# Designing a minibinder against a bacterial Cupin 2 conserved barrel domain protein

Target sequence: MNGFAALLENGSIMSQGREISTADIEWTPAAFPGVQLKHLLKAVDTDGRFSIHLVRVRDGHEIGDHAHATQHELHQVIEGFGLCVLSDREIDYAPGSCAVMPQGARHRVVAQGGDLHLLATFVPALL

Starting binder: MIFNFSDEEMEVLIDILPPSLKERMLSPHLSEEEEAYMREFIRQILEKVKSGDYEALREMIHGQV

Co-folded model of the target and the binder:
């Protein structure tokens, strides 16, 4: 069975009267080793209201401790397992996990036992 | 990290990087792997400034989770 992450990597987006293949969207490196993003929906697609990104954290790597000064962030785990440390609380990540990173809250996300894929939604849009 | 960037390059970085990336770039707590990665990440940013690829530049600088 193909994972849902693979379906999103090879899917489509209808925006601004145009269809864009997600396979044509480049993986952009994050500032943390082993972490990449596909920017699926950006501010231009939503009048700045939200953005959505497919995030890949390679096994043995993490999105290091950080915060977003101006956005709430929603994580939806679509494939793989990991740990989210949100302020002083640990949240186990598994397919179907859903967690809110409130604006300004420090968090980090660790992949465990394989690559972790999640959808990250930002309100308002990250870019 | 500073051993690989000229004074002119550092001036550009100070001007364009958001505070969170500056903090990470200058962190004294990066492992050897993290330092090497960050050095290459910053080199790619400078390359996009030089080539004028401003959309890719914006995504790298501001599109951090």
């Amino acid at each position: 069975m193909n994972g849902f992450a693979a379906l999103l990597e090879n899917g489509s987006i209808m925006s601004q009267g145009r269809e864009i293949s997600t396979a044509d969207i480049e993986w952009t490196p994050a500032a943390f080793p082993g972490v990449q993003l596909k920017h699926l929906l950006k501010a231009v697609d939503t009048d700045g209201r939200f953005s959505i990104h497919l995030v890949r954290v390679r096994d043995g790597h993490e999105i290091g401790d950080h915060a977003h000064a101006t956005q709430h962030e929603l994580h939806q785990v679509i494939e793989g397992f990991g740990l989210c440390v949100l302020s002083d609380r640990e949240i186990d990540y598994a397919p179907g996990s859903c967690a809110v990173m409130p604006q300004g809250a420090r968090h980090r996300v660790v992949a465990q036992g394989g690559d972790l894929h999640l959808l990250a939604t930002f309100v308002p849009a990250l870019l | 990290m500073i051993f690989n960037f000229s004074d002119e390059e550092m001036e550009v970085l100070i001007d364009i990087l958001p505070p969170s990336l500056k903090e990470r770039m200058l962190s004294p707590h990066l492992s050897e792997e993290e330092e090497a990665y960050m050095r290459e990440f910053i080199r790619q940013i400078l390359e996009k400034v030089k080539s004028g690829d401003y959309e890719a530049l914006r995504e790298m600088i501001h599109g951090q989770v």

All structures and outcomes here are computed, so better and worse refer to predictions, not measured affinities.

## 1. What does R24M/E33L/F41M/V65M do to the starting binder?

The predicted effect is strongly negative. Originally, binder R24 hydrogen-bonds to the backbone of target A31, F41 rests on target A30 and A31, and terminal V65 nestles among target L37, V55, I63 and F122. The variant has no reliable placement, so no single substitution can be blamed.

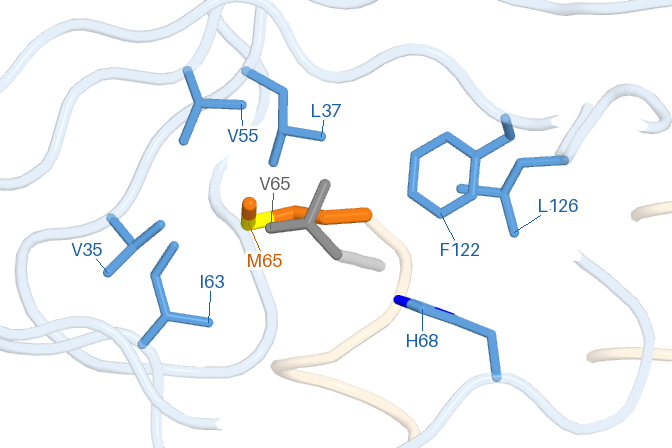
V65M near target L37, V55, I63 and F122, with old side chains gray, new ones orange and target residues blue. Throughout, dashed lines are the polar contacts of just the one model drawn; the text goes by what most predictions agree on, which may be fewer bonds.

## 2. How does S20Q/H62Y/V65A compare?

It ranks higher and becomes the current lead. In helix 2, the longer Q20 reaches the backbone of target A67, which serine did not. A65 gives up target I63 and F122 but keeps L37 and V55, and its backbone now hydrogen-bonds to H68 as well as H66. Position 62 still only grazes the target. The added polar contacts may outweigh the lost packing.

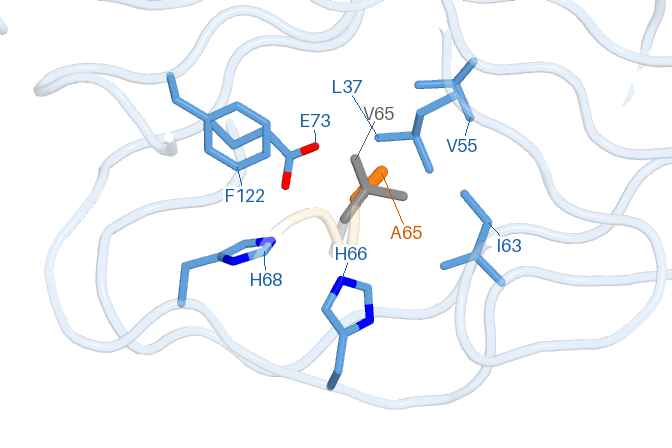
V65A among target L37, V55, H66 and H68.

## 3. What follows from Y37W/R58Y/G63S?

This variant is far inferior by the score. In helix 3, W37 keeps tyrosine's hydrogen bond to the backbone of target A30 and adds one to F32, but stops packing against A31. Y58 still meets target L127, and S63 bonds to target H39. Meanwhile binder Q64 loses target A31 and A65 loses H68, suggesting that the local gains unsettle the tail.

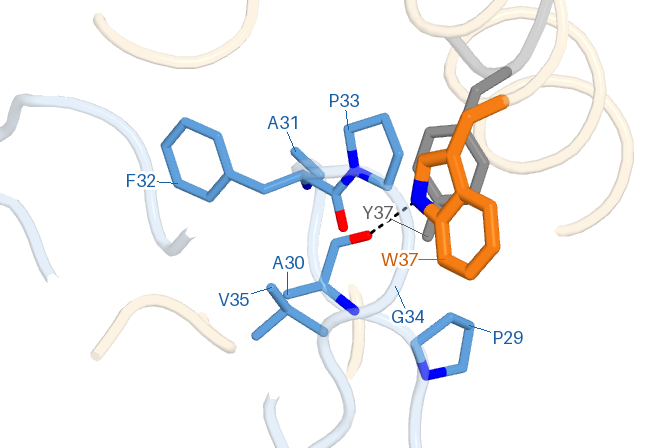
Y37W beside target A30, A31, F32 and P33.

## 4. Where does Q20S/P28G/Y62H/A65V rank?

It ranks far lower. This is the starting sequence with a glycine in a loop that makes no lasting target contact. S20 loses the bond to target A67, while V65 regains I63 and F122, evidently without compensating. Glycine might also loosen the binder's fold.

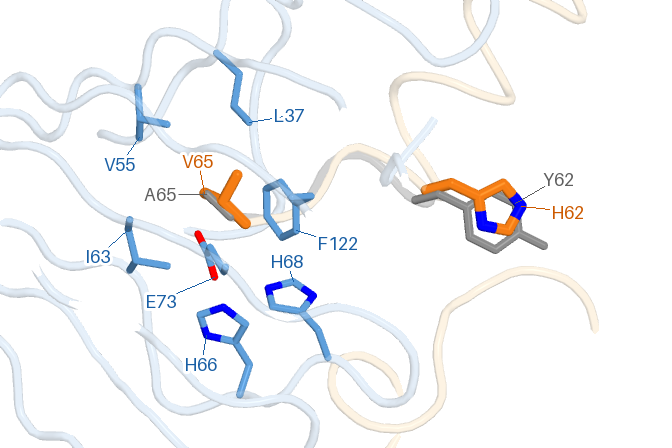
A65V and Y62H, with target L37, V55, I63 and F122.

## 5. What is the effect of Q20V/L21M/R58Q?

It is predicted to impair binding severely. Valine's side chain cannot make Q20's hydrogen bond to target A67, and Q58 in helix 4 lets go of target L127. M21 sits closer against target A31, which does not rescue the variant.

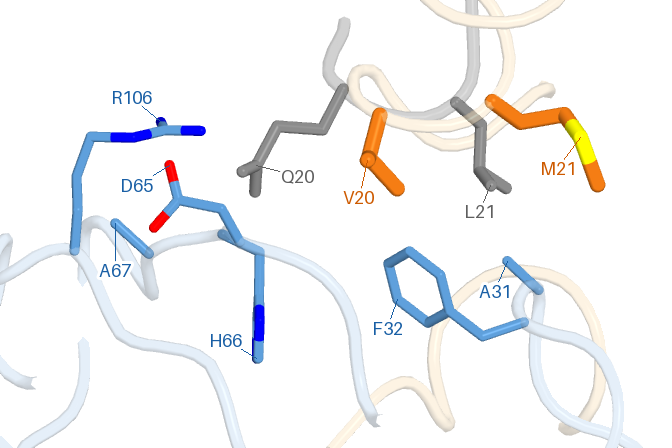
Q20V and L21M near target A31, F32 and A67.

## 6. How does Y37W/E55I/E59P fare?

It is predicted to be highly deleterious, and its position on the target is uncertain. In the current lead, E55 and E59 both form salt bridges with target K42. Neither replacement carries a charge, and proline may also distort helix 4.

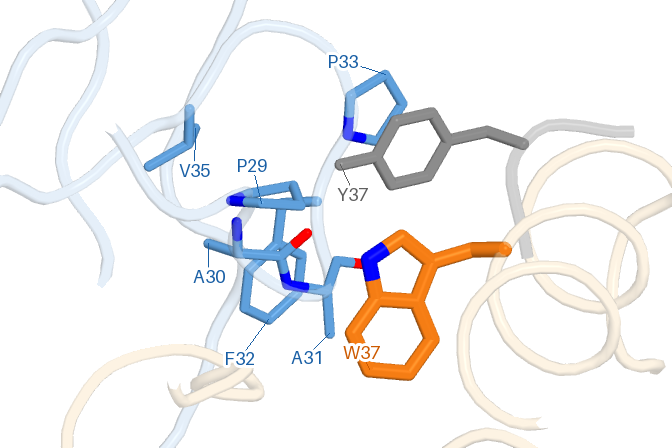
Y37W overlaid on the earlier design's pose, near target A30 to P33.

## 7. And E33L/Y37A/Q64G?

This ranks much lower, with no dependable model of the complex. Binder E33 only brushed target H61, but Y37 and Q64 held the backbone of target A30 and A31. Trimming both side chains plausibly releases that loop.

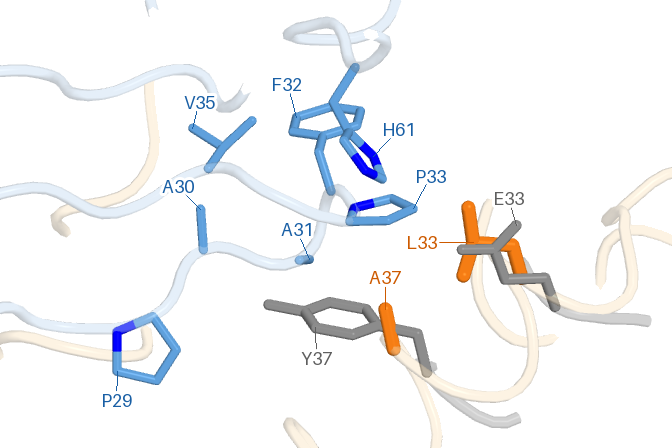
Y37A and E33L near target A30 to P33 and H61.

## 8. What comes of I2L/Q20S/S27I/A65V?

It is inferior by the score. Binder loop positions 2 and 27 stay clear of the target. V65 recovers packing on target I63 and F122 but loses V55 and the H68 bond, while S20 loses A67. As in variant 4, undoing Q20 and A65 together accompanies a decline, though their shares cannot be separated.

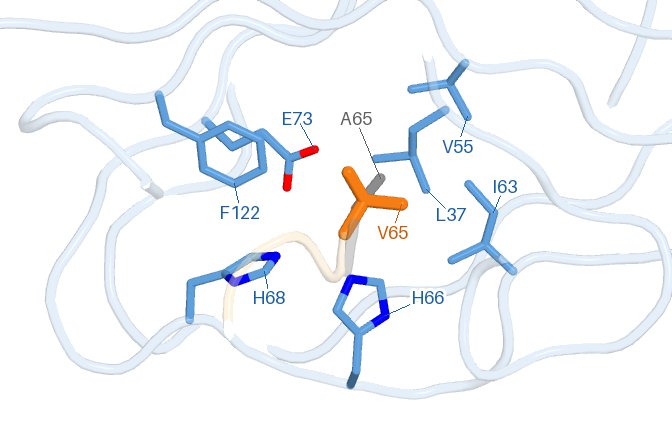
A65V among target L37, V55, I63 and F122.

## 9. How is M38F/A65S judged?

The predicted effect is sharply negative, and no convincing pose emerges. Serine puts a hydroxyl where A65's methyl met the nonpolar target L37 and V55. Alternatively, a rigid ring may fit poorly at binder position 38, which only skimmed target A31.

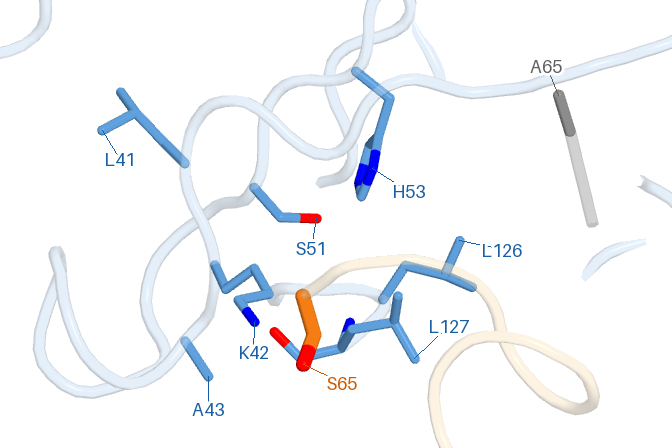
A65S overlaid on the earlier design's pose, with target K42, H53 and L127.

## 10. What happens with R24L/E33M/E55I?

The variant ranks far lower and cannot be placed reliably. It removes the side chains through which binder R24 bonds to target A31 and E55 pairs with target K42. Which substitution matters most is unresolved.

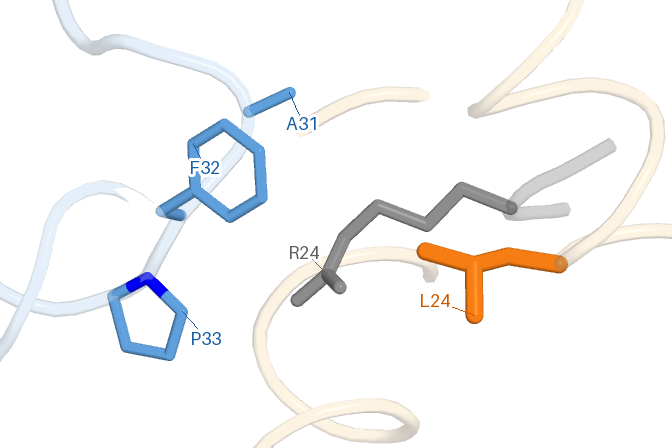
R24L overlaid on the earlier design's pose, beside target A31, F32 and P33.

## 11. What about R24E/F41Y/E59I?

It is predicted to impair binding. E24 still touches target F32 but loses the A31 hydrogen bond, and Y41 extends its packing to target P29. I59 keeps target H39 and L127, yet its salt bridge to K42 disappears, as does that of binder E55. Leaving that lysine unpaired is a plausible cost.

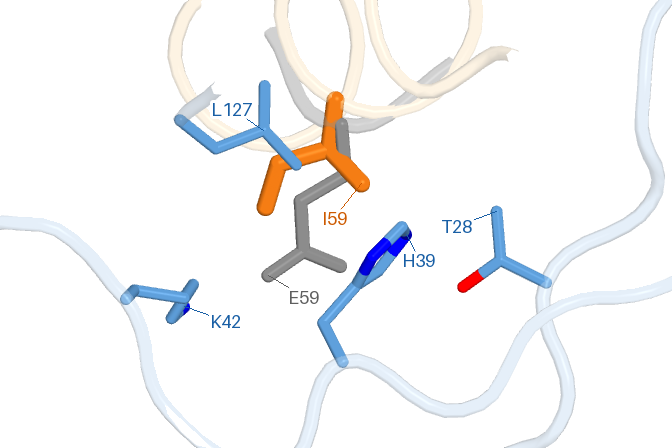
E59I near target H39, K42 and L127.

## 12. Does M38L/R58E shift the ranking?

It is predicted to be neutral, so the current lead stays. L38 skims target A31 as methionine did, and E58 loses target L127. That contact therefore looks dispensable, pointing to position 20 or 21 as the likelier trouble in variant 5.

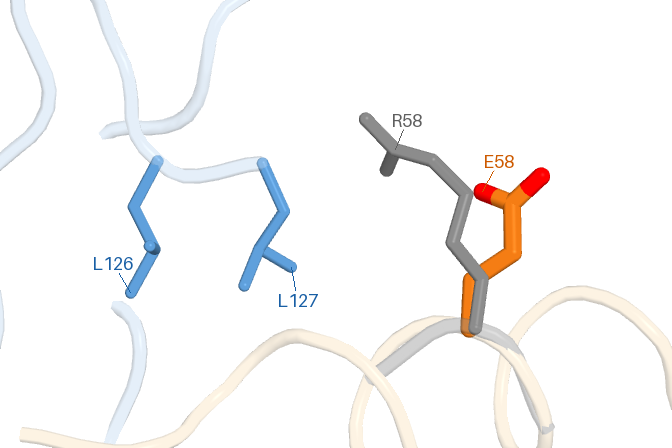
R58E near target L126 and L127.

## 13. What does R24I/I61L bring?

It is predicted to be beneficial and becomes the current lead. I24 exchanges arginine's hydrogen bond for nonpolar packing on target A31 and F32, while L61 has no lasting target contact. Binder Q20 gains a bond to target H68 as A65 loses its own, and E23 forms a salt bridge with target R106. Helix 2 may be seated better, and arginine is clearly not required at 24.

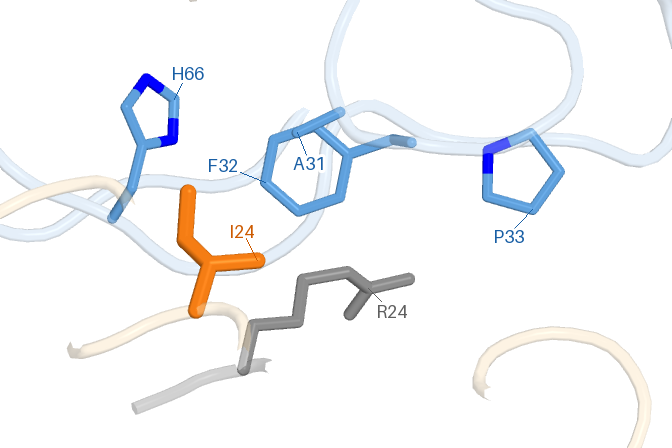
R24I beside target A31, F32 and P33.

## 14. Where does Y37K/F41W/E55K/M60G land?

It lands far lower by the score, without a trustworthy pose. Binder position 37 loses the ring that lay on target A31 to P33, and position 41 grows bulkier against the same loop. K55 may repel target K42, and glycine may weaken helix 4.

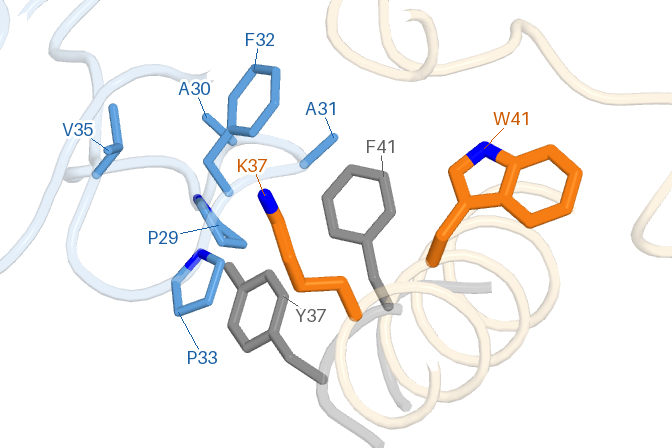
Y37K and F41W overlaid on the earlier design's pose, along target P29 to P33.

## 15. How does M1S/N4G/Y37H/R39E perform?

It is superior by the score and becomes the current lead. The smaller H37 preserves tyrosine's bond to target A30 and its packing on A31, F32 and P33. Binder positions 1, 4 and 39 make no lasting contact. Binder E33 now engages target P33 and H61, and A65 regains H68, although I24 leaves A31. The compact ring may let helix 3 settle closer, but no variant isolates it.

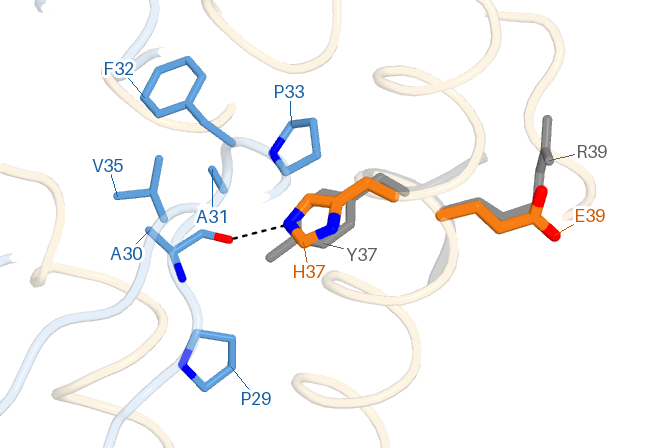
Y37H and R39E, with target A30, A31, F32 and P33.

## 16. What results from E23R/F41R/E59R/Y62W?

It is predicted to be strongly deleterious, and its placement is unreliable. Arginines replace the glutamates paired with target R106 and K42, probably turning attraction into repulsion. Another replaces the F41 ring that covered target P29 to A31.

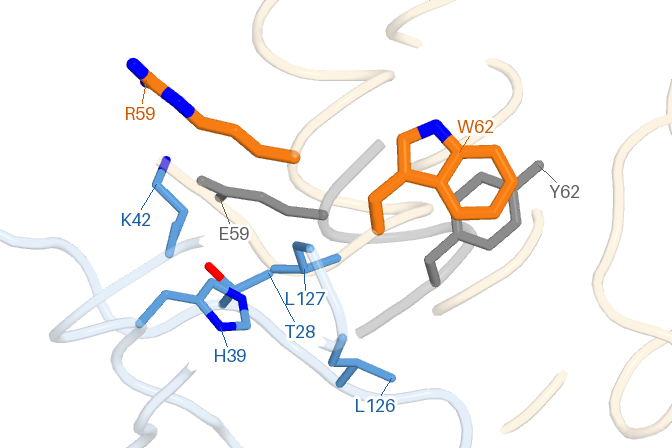
E59R and Y62W overlaid on the earlier design's pose, near target K42 and L127.

## 17. What do E34L/E59A/G63S/Q64K do together?

They rank far lower and yield no credible pose. Alanine cannot supply E59's salt bridge to target K42 or its hydrogen bond to T28. Binder E34's contact with target P33 and Q64's bond to A31 are also put at risk.

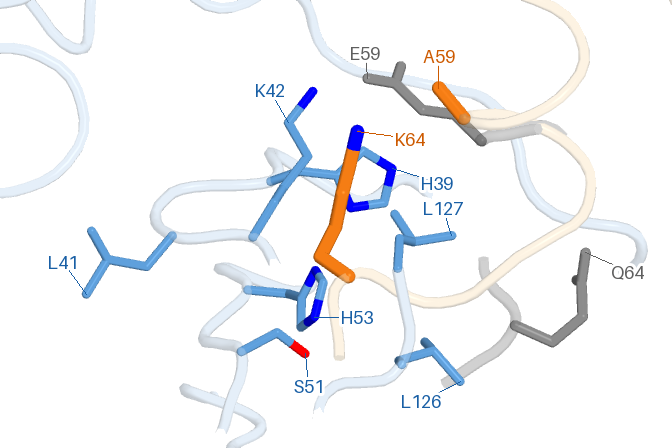
E59A and Q64K overlaid on the earlier design's pose, with target H39, K42 and L127.

## What does this target want from a binder?

Variant 15 is the best overall, ranking far above the start with a confidently predicted interface. It carries S20Q/H62Y/V65A, R24I/I61L and M1S/N4G/Y37H/R39E.

Final binder: SIFGFSDEEMEVLIDILPPQLKEIMLSPHLSEEEEAHMEEFIRQILEKVKSGDYEALREMLYGQA

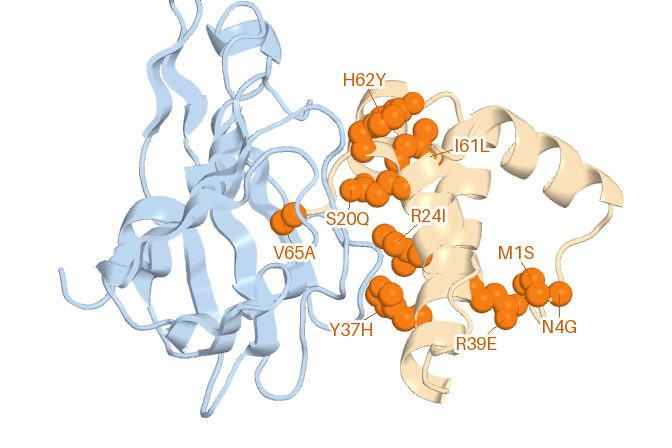
The final complex, with the target pale blue, the binder pale orange and side chains that differ from the start as orange spheres.

Because substitutions came in groups, individual preferences remain inferences. Along the target's P29 to P33 loop, the predictions favor a compact, hydrogen-bonding ring at binder position 37, phenylalanine at 41, isoleucine at 24 and glutamine at 64. They favor glutamine at 20 to reach target A67 and H68, and terminal alanine at 65, whose methyl meets target L37 and V55 while its backbone bonds to H66, H68 and H107.

The predictions also favor glutamates on the binder: E23 facing target R106, E55 and E59 facing K42, and E33 facing H61. They argue against removing or reversing those charges, against tryptophan or loss of the ring at 37, and against larger or polar side chains at 65.